The target is the YtzH-like protein.

Target sequence: MTLNVSNQLALLSDILDEQHGECCASISECQQIGRLVQSILDQEQITDEQLLTILPEIYNYGRQGEYAQSLPNHVSSNKNNIRHWINAIEQTNLE

Starting antibody Fv, with each chain numbered sequentially: VH: QVQLVQSGAEVKKPGASVKVSCKASGYTFTDILIHWVRQAPGQGLEWIGYIFPVVGKTYYNQKFKNRVTMTRDTSTSTAYMELSRLRSEDTAVYYCARDRVNTGTPSYAFDIWGQGTTLTVSS VL: DIQMTQSPSSLSASVGDRVTITCKASQSVLSSGNNFLNWYQQKPGKAPKLLIYAASNLQSGVPSRFSGSGSGTDFTLTISPVQAEDFATYYCQQARSTPRTFGAGTKLELK

Predicted complex (target, then binder):
Amino acid sequence: MTLNVSNQLALLSDILDEQHGECCASISECQQIGRLVQSILDQEQITDEQLLTILPEIYNYGRQGEYAQSLPNHVSSNKNNIRHWINAIEQTNLE
Amino acid sequence: QVQLVQSGAEVKKPGASVKVSCKASGYTFTDILIHWVRQAPGQGLEWIGYIFPVVGKTYYNQKFKNRVTMTRDTSTSTAYMELSRLRSEDTAVYYCARDRVNTGTPSYAFDIWGQGTTLTVSS
Amino acid sequence: DIQMTQSPSSLSASVGDRVTITCKASQSVLSSGNNFLNWYQQKPGKAPKLLIYAASNLQSGVPSRFSGSGSGTDFTLTISPVQAEDFATYYCQQARSTPRTFGAGTKLELK
């Protein structure tokens, strides 16, 4: 069953927020990020310019995390990006 | 080594269409946006739009929305841009460019560019 | 759309000079603490080359004589000291919103 796009965006924000606040991301969370972004975009319901800009970057972040030699370093080097992505999701999803 | 290699120069008449290719190598093609930018002779740079290759999702500058189509073939790591109903003011060099992979501060800069494809539209 | 205004449109300099190019955005390009302003160099017949990303960050492989500063709407590219290979056209670009827009360019010429 596919969650609706608003719930998928909220879940994506939650995963990113947990990673932003922790140095202990997991490979399975990175895989989930990739699957969520792909599912969100495949539903073709996103028309917001800000979301269409950040979702591909979040996808790339998840993919790089799946193969990172150090997940904590991957997360910490992306802290500003993650904050930017969470803010963008929340501003669009709060209508 | 990361590079984008574009198709050769085109000469077209008004009303025709053109399709430009951009072949990527040295990185995972599906994971990073490809943008298209043009530059008329003696002029500045104008953004046309992008494609996200993993899903084929596109976003077009409103100026071109009804005349541009961006596609890709993931099996050949190649992006395409087609511009229809050509006019003389479409004469320009057309570039493909890749988003910089953000590993620190977000920028959405274009870090790798194709060599450009010259399009001439004349009667 | 965010309009990008560069000045000057051209300038002349000698090797060894300090050169400053400005870029003004019609709306702020600052979002969530990040300035979405990038600088490119373009030589005749070549594609643009990224110099500075996010206002002040030097792209890998770009000499440290290039620097960027500014925030919000007002940005500066500085080249010090100018070298023979730096004679080119320079563009600023905002990436805060779509369409992404470029300044009209600044041509740096040998005096």
């Amino acid at each position: 069953m596919t969650l609706n796009v608003s719930n998928q965006l909220a879940l994506l924000s939650d995963i990113l927020d947990e990673q932003h606040g922790e140095c202990c991301a997991s490979i399975s969370e990175c895989q989930q990020i990739g699957r969520l972004v792909q599912s969100i975009l495949d539903q073709e319901q996103i028309t917001d310019e800000q979301l269409l800009t950040i979702l591909p970057e979040i996808y790339n972040y998840g993919r790089q995390g799946e193969y990172a030699q150090s997940l904590p370093n991957h997360v910490s080097s992306n802290k500003n990006n993650i904050r930017h992505w969470i803010n963008a999701i929340e501003q669009t999803n709060l209508e | 080594q990361v590079q984008l290699v574009q198709s050769g120069a085109e000469v077209k008449k008004p009303g025709a269409s053109v399709k430009v290719s951009c072949k990527a190598s040295g990185y995972t093609f599906t994971d990073i946006l490809i943008h298209w930018v043009r530059q008329a002779p003696g002029q500045g740079l104008e953004w046309i739009g992008y494609i996200f290759p993993v899903v084929g999702k596109t976003y077009y500058n409103q100026k071109f929305k009804n005349r541009v189509t961006m596609t890709r073939d993931t099996s050949t790591s190649t992006a395409y841009m087609e511009l229809s109903r050509l006019r003389s003011e479409d004469t320009a060099v057309y570039y493909c460019a890749r988003d910089r992979v953000n590993t620190g501060t977000p920028s959405y800069a274009f870090d790798i560019w194709g060599q450009g494809t010259t399009l001439t539209v004349s009667s | 759309d965010i309009q990008m205004t560069q000045s000057p449109s051209s300038l002349s300099a000698s090797v060894g000079d300090r050169v400053t190019i400005t870029c003004k955005a019609s709306q702020s390009v600052l979002s969530s603490g990040n300035n979405f302003l990038n600088w490119y160099q373009q030589k005749p017949g070549k594609a643009p080359k990224l110099l500075i990303y996010a206002a002040s960050n030097l792209q890998s492989g770009v000499p440290s004589r290039f620097s960027g500063s500014g925030s919000g709407t007002d940005f500066t590219l500085t080249i010090s000291p100018v070298q023979a290979e730096d004679f080119a056209t320079y563009y600023c670009q905002q990436a805060r919103s779509t369409p992404r827009t470029f300044g009209a360019g600044t041509k740096l010429e040998l005096k």

All structures and binding effects here are model predictions, and experiments might show something different.

## Design 1: heavy Thr105

Heavy threonine 105, in CDR-H3, is changed to lysine. The threonine only grazes target Asn80 and Asn81. Predicted binding is weaker than for the starting design, which remains the current lead. The variant cannot be placed reliably on the target, and the threonine's faint contacts do not explain the loss.

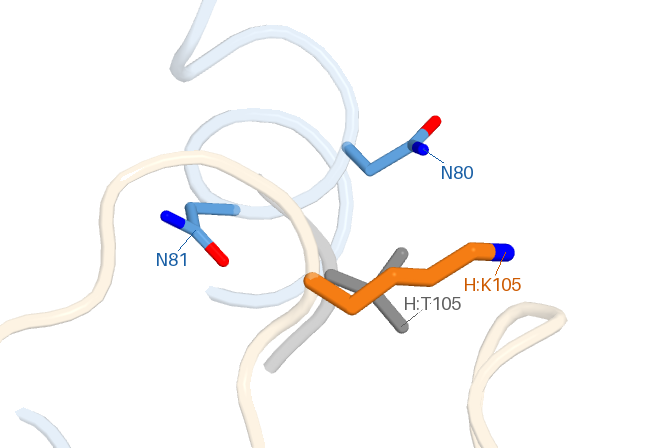
Heavy threonine 105 to lysine near target Asn80 and Asn81, with the old side chain gray, the new one orange and the target's residues blue. Each close-up shows one of several predicted models, with close polar atoms joined by dashes; the discussion ignores those that don't recur across predictions.

## Design 2: light Ser32

The substitution is light serine 32 to glycine, in CDR-L1, where the serine hydrogen-bonds to target Asn87. It is predicted to be deleterious. No dependable structure of the complex emerges, but glycine has no side chain to offer a hydrogen bond and may also loosen the loop.

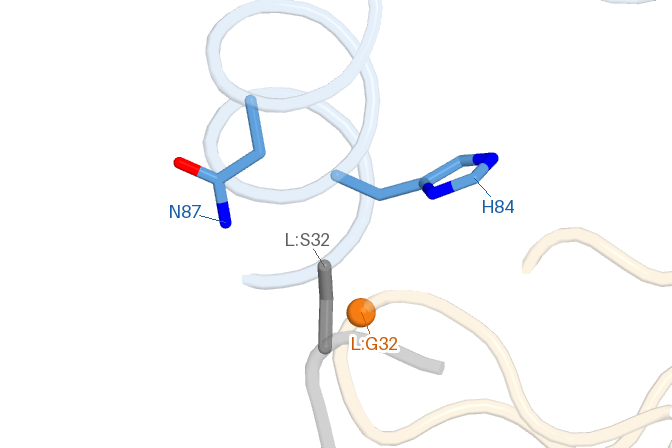
Light serine 32 to glycine, with target His84 and Asn87.

## Design 3: heavy Leu33

Heavy leucine 33, a CDR-H1 residue resting against target Pro56, is changed to phenylalanine. This design underperforms the current lead by a wide margin in silico. Its binding geometry is uncertain, though a rigid aromatic ring plausibly needs more room than the space beside the proline allows.

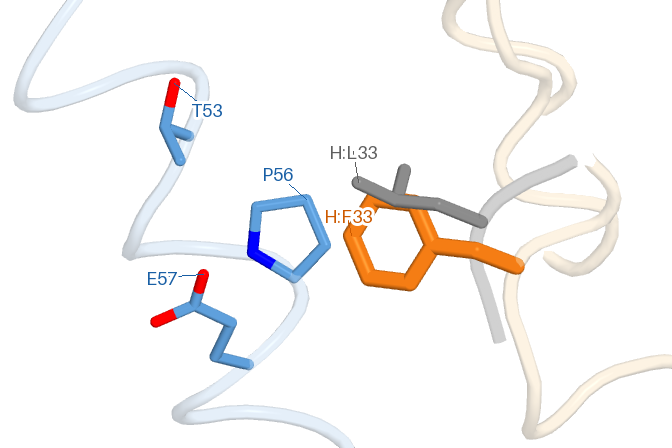
Heavy leucine 33 to phenylalanine, with target Thr53, Pro56 and Glu57.

## Design 4: heavy Asp31

This design changes heavy aspartate 31 to glutamate in CDR-H1. The aspartate lies against target Arg63 and forms a salt bridge with it, while its backbone hydrogen-bonds to target Asn60. Predicted binding is much weaker, and the new contacts cannot be assigned with confidence. Glutamate keeps the charge but adds a methylene group, which suggests that the exact reach of the carboxylate matters.

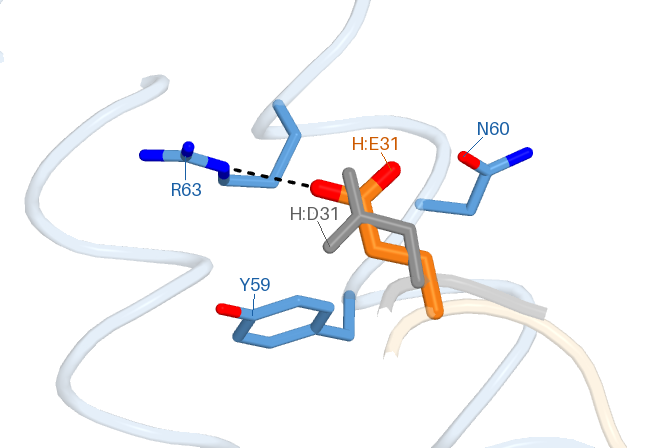
Heavy aspartate 31 to glutamate, with target Tyr59, Asn60 and Arg63.

## Design 5: light Ser32

Light serine 32, the hydrogen-bond partner of target Asn87, is changed to arginine. The variant is predicted to bind more weakly than the current lead. Its placement on the target is unresolved, but a long, positively charged side chain may be poorly suited to a polar contact made at such short range.

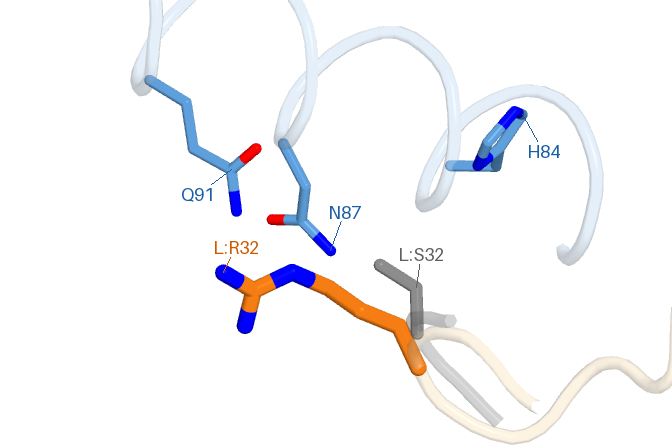
Light serine 32 to arginine, with target His84, Asn87 and Gln91.

## Design 6: light Ser32

Here the substitution is light serine 32 to aspartate, again replacing the residue that hydrogen-bonds to target Asn87. It is predicted to be beneficial, and this design becomes the current lead.

The aspartate keeps a hydrogen bond to Asn87, packs against that residue and also hydrogen-bonds to target His84. Elsewhere, the backbone of heavy Asn102 loses its hydrogen bond to target Asn81. A short side chain ending in a carboxylate can accept hydrogen bonds from neighboring donors, which probably explains its advantage over serine, glycine and arginine.

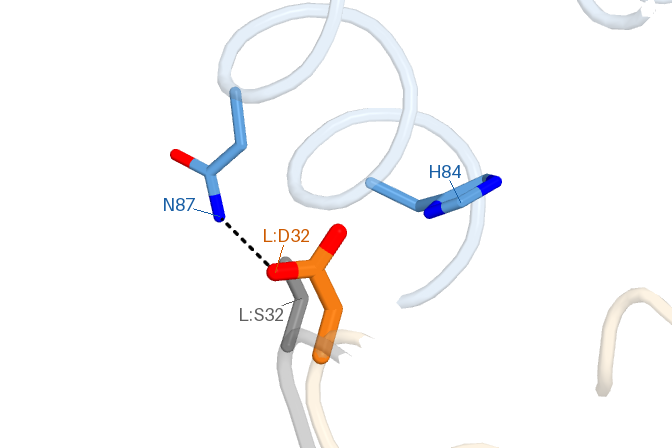
Light serine 32 to aspartate, with target His84 and Asn87.

## Design 7: heavy Val55

With light Asp32 carried forward, heavy valine 55 is changed to tyrosine. This CDR-H2 valine nestles against target Gln38 and Leu41. The substitution is predicted to be strongly deleterious. No trustworthy bound arrangement is found, so crowding is only an inference: a surface that suits compact valine may not accommodate a phenol ring.

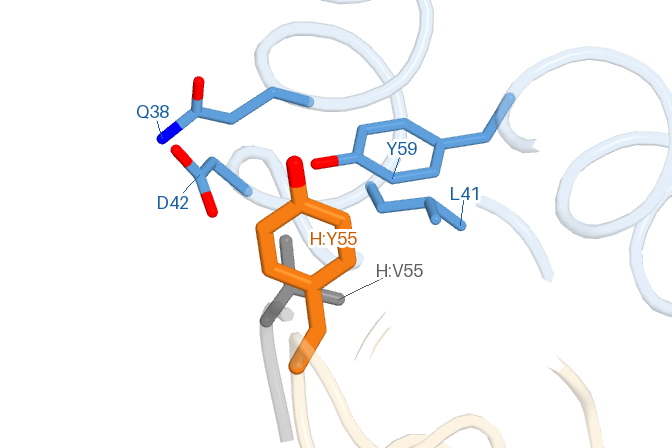
Heavy valine 55 to tyrosine, with target Gln38, Leu41, Asp42 and Tyr59.

## Design 8: heavy Tyr108

Heavy tyrosine 108, in CDR-H3, is changed to lysine. The tyrosine lies across target Thr53 and Glu57 and hydrogen-bonds to target His84. In silico, the design underperforms the current lead. Lysine still packs against Thr53 and Glu57, but the bond to His84 is gone. Losing that link is the likely cost, and any attraction to the acidic Glu57 seems insufficient to repay it.

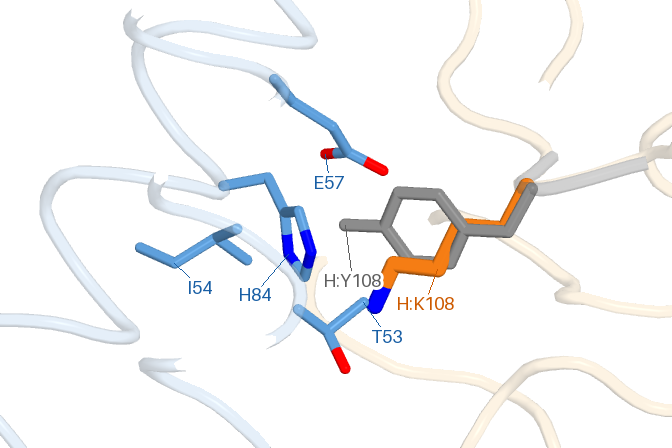
Heavy tyrosine 108 to lysine, with target Thr53, Ile54, Glu57 and His84.

## Design 9: heavy Asp31

The substitution is heavy aspartate 31 to glutamine. In the current lead, the aspartate sits against target Tyr59 and Arg63 and makes a salt bridge with the arginine. The variant is predicted to bind far more weakly, and its interface cannot be modeled reliably. Glutamine is both longer and uncharged. Taken with the glutamate result, this points to a need for aspartate's short reach, probably along with its charge.

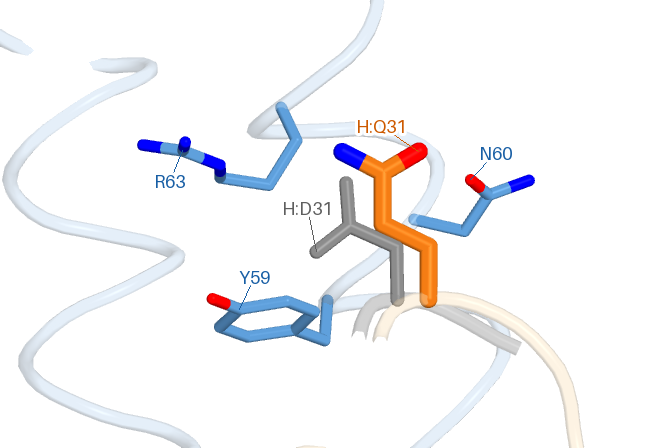
Heavy aspartate 31 to glutamine, with target Tyr59, Asn60 and Arg63.

## Design 10: heavy Leu33

This design changes heavy leucine 33 to tryptophan, at the contact with target Pro56. Predicted binding is far weaker than for the current lead. Where the tryptophan would settle is unclear, but the result echoes phenylalanine and supports the idea that space here is limited.

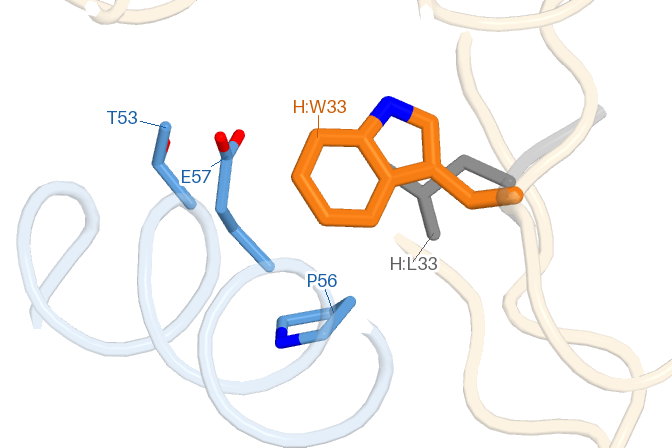
Heavy leucine 33 to tryptophan, with target Thr53, Pro56 and Glu57.

## Design 11: heavy Tyr108

Heavy tyrosine 108, which contacts target Thr53 and Glu57 and hydrogen-bonds to target His84, is changed to phenylalanine. The substitution is predicted to be highly deleterious, and it yields no convincing complex. Only the hydroxyl is removed, so the bond to His84 again looks important. Lysine may have suffered less because its charge offers some compensation near Glu57, though the contacts do not establish this.

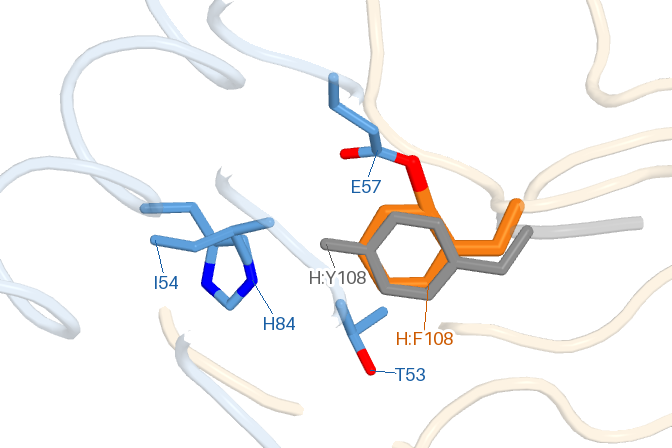
Heavy tyrosine 108 to phenylalanine, with target Thr53, Ile54, Glu57 and His84.

## Design 12: heavy Ile32

In CDR-H1, heavy isoleucine 32 is changed to glutamine. The isoleucine makes only glancing contact with target Asn60. This design is predicted to bind much more weakly. Its bound structure is uncertain, and so slight a contact does not account for the effect. One possibility is that isoleucine supports the loop that positions heavy Asp31 and Leu33.

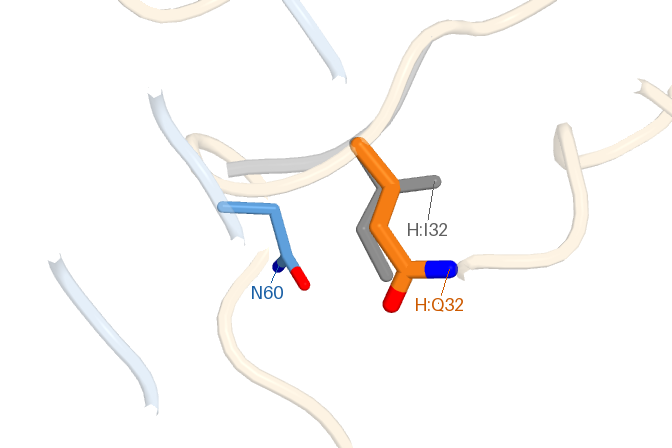
Heavy isoleucine 32 to glutamine, with target Asn60.

## Design 13: light Ser31

In CDR-L1, light serine 31 is changed to tryptophan. The serine just brushes target His84. Predicted binding is stronger, making this design the current lead.

The tryptophan spreads over target Gln50, His84 and Ala88 and hydrogen-bonds to target Gln91. Light Asp32 now also packs against His84, and heavy Val54 against target Gln38, while light Thr98 loses its packing with target Glu49. The gain probably comes from the broad indole ring covering helical surface that serine is too small to reach.

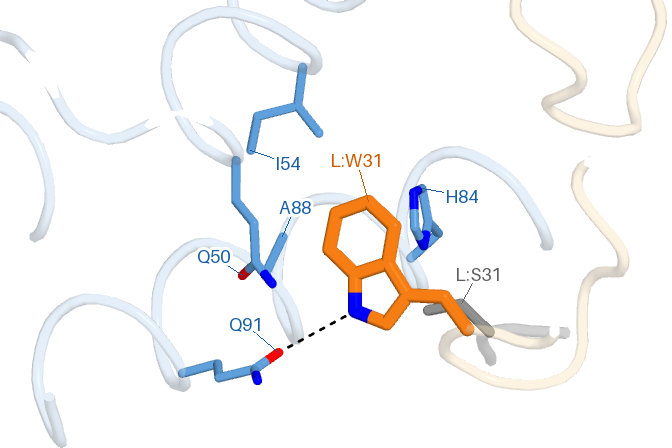
Light serine 31 to tryptophan, with target Gln50, Ile54, His84, Ala88 and Gln91.

## Design 14: light Thr98

With light Trp31 and Asp32 in place, light threonine 98 is changed to phenylalanine. This CDR-L3 threonine hydrogen-bonds to target Glu49. The design outperforms the current lead in silico and replaces it.

Phenylalanine hydrogen-bonds to Glu49 through its backbone and also packs against it. Even a charged residue such as glutamate has a nonpolar stem, so the ring likely adds useful contact while the main chain supplies the polar link.

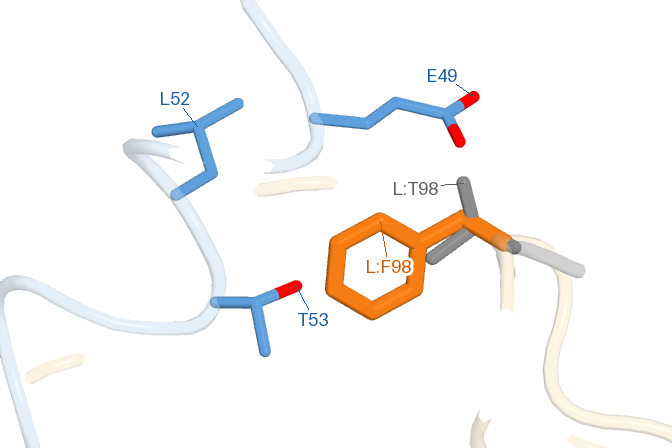
Light threonine 98 to phenylalanine, with target Glu49, Leu52 and Thr53.

## Design 15: heavy Asp99

The substitution is heavy aspartate 99 to threonine, in CDR-H3, where the aspartate sits close to the like charge of target Glu57. It is predicted to be neutral, so the current lead keeps its aspartate. Threonine scarcely reaches Glu57. Either the apparent repulsion costs little, or relieving it is offset by something the contacts do not reveal.

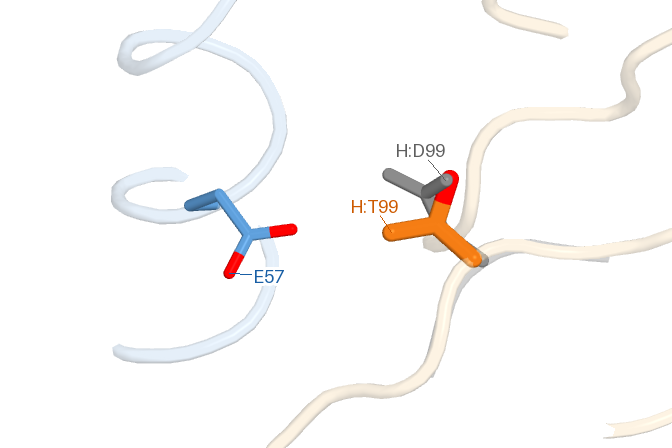
Heavy aspartate 99 to threonine, with target Glu57.

## Design 16: heavy Leu33

Heavy leucine 33, resting against target Pro56, is changed to threonine. Predicted binding is essentially unchanged, and the current lead stands. Threonine preserves the contact with Pro56, and heavy Lys57 gains packing against target Ile46. Set beside the phenylalanine and tryptophan results, this suggests that the position tolerates a smaller, more polar side chain much better than added bulk.

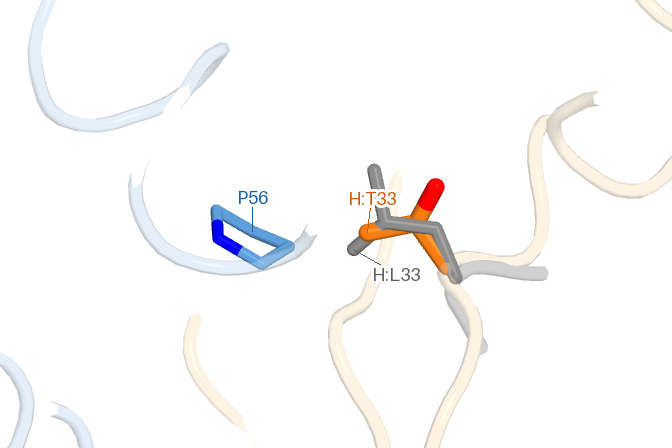
Heavy leucine 33 to threonine, with target Pro56.

## The best design and what the target favors

Design 14 is the best of the series and is predicted to bind far more tightly than the starting design. It carries light serine 31 to tryptophan, light serine 32 to aspartate and light threonine 98 to phenylalanine.

Its sequence: VH: QVQLVQSGAEVKKPGASVKVSCKASGYTFTDILIHWVRQAPGQGLEWIGYIFPVVGKTYYNQKFKNRVTMTRDTSTSTAYMELSRLRSEDTAVYYCARDRVNTGTPSYAFDIWGQGTTLTVSS VL: DIQMTQSPSSLSASVGDRVTITCKASQSVLWDGNNFLNWYQQKPGKAPKLLIYAASNLQSGVPSRFSGSGSGTDFTLTISPVQAEDFATYYCQQARSFPRTFGAGTKLELK

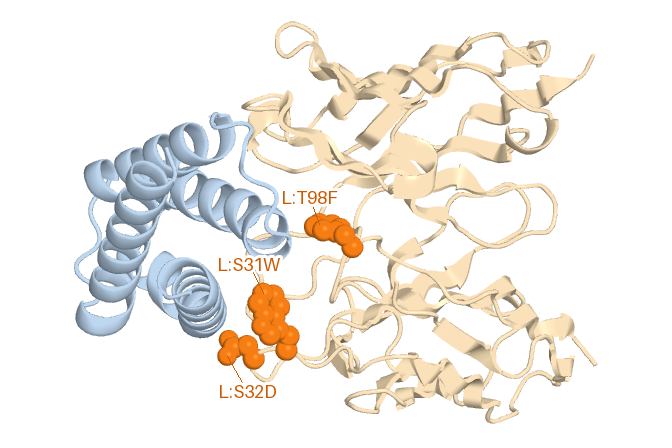
The whole final complex, with the target pale blue, the binder pale orange and the side chains that differ from the start as orange spheres.

On the light chain, the predictions favor fuller coverage of this largely helical site. That means a large aromatic at position 31 over target Gln50, His84 and Ala88, a short carboxylate at 32 for target His84 and Asn87, and phenylalanine at 98 against target Glu49.

On the heavy chain, they favor preserving a close fit. Aspartate at 31 pairs with target Arg63, and tyrosine at 108 lies on target Thr53 and Glu57 while its hydroxyl reaches His84. Position 33 suits a modest side chain, leucine or threonine, against target Pro56, and position 55 suits compact valine against target Gln38 and Leu41. Heavy Tyr50, Phe52 and Tyr59 add aromatic packing around target Leu41, Leu52 and Pro56 in the model, although no substitution tests them.

The predictions argue against aromatic bulk at heavy 33 or 55, a longer side chain at heavy 31, loss of the hydroxyl at heavy 108, and glycine or arginine at light 32. They also disfavor glutamine at heavy 32 and lysine at heavy 105, so a residue that hardly meets the target is not necessarily free to change.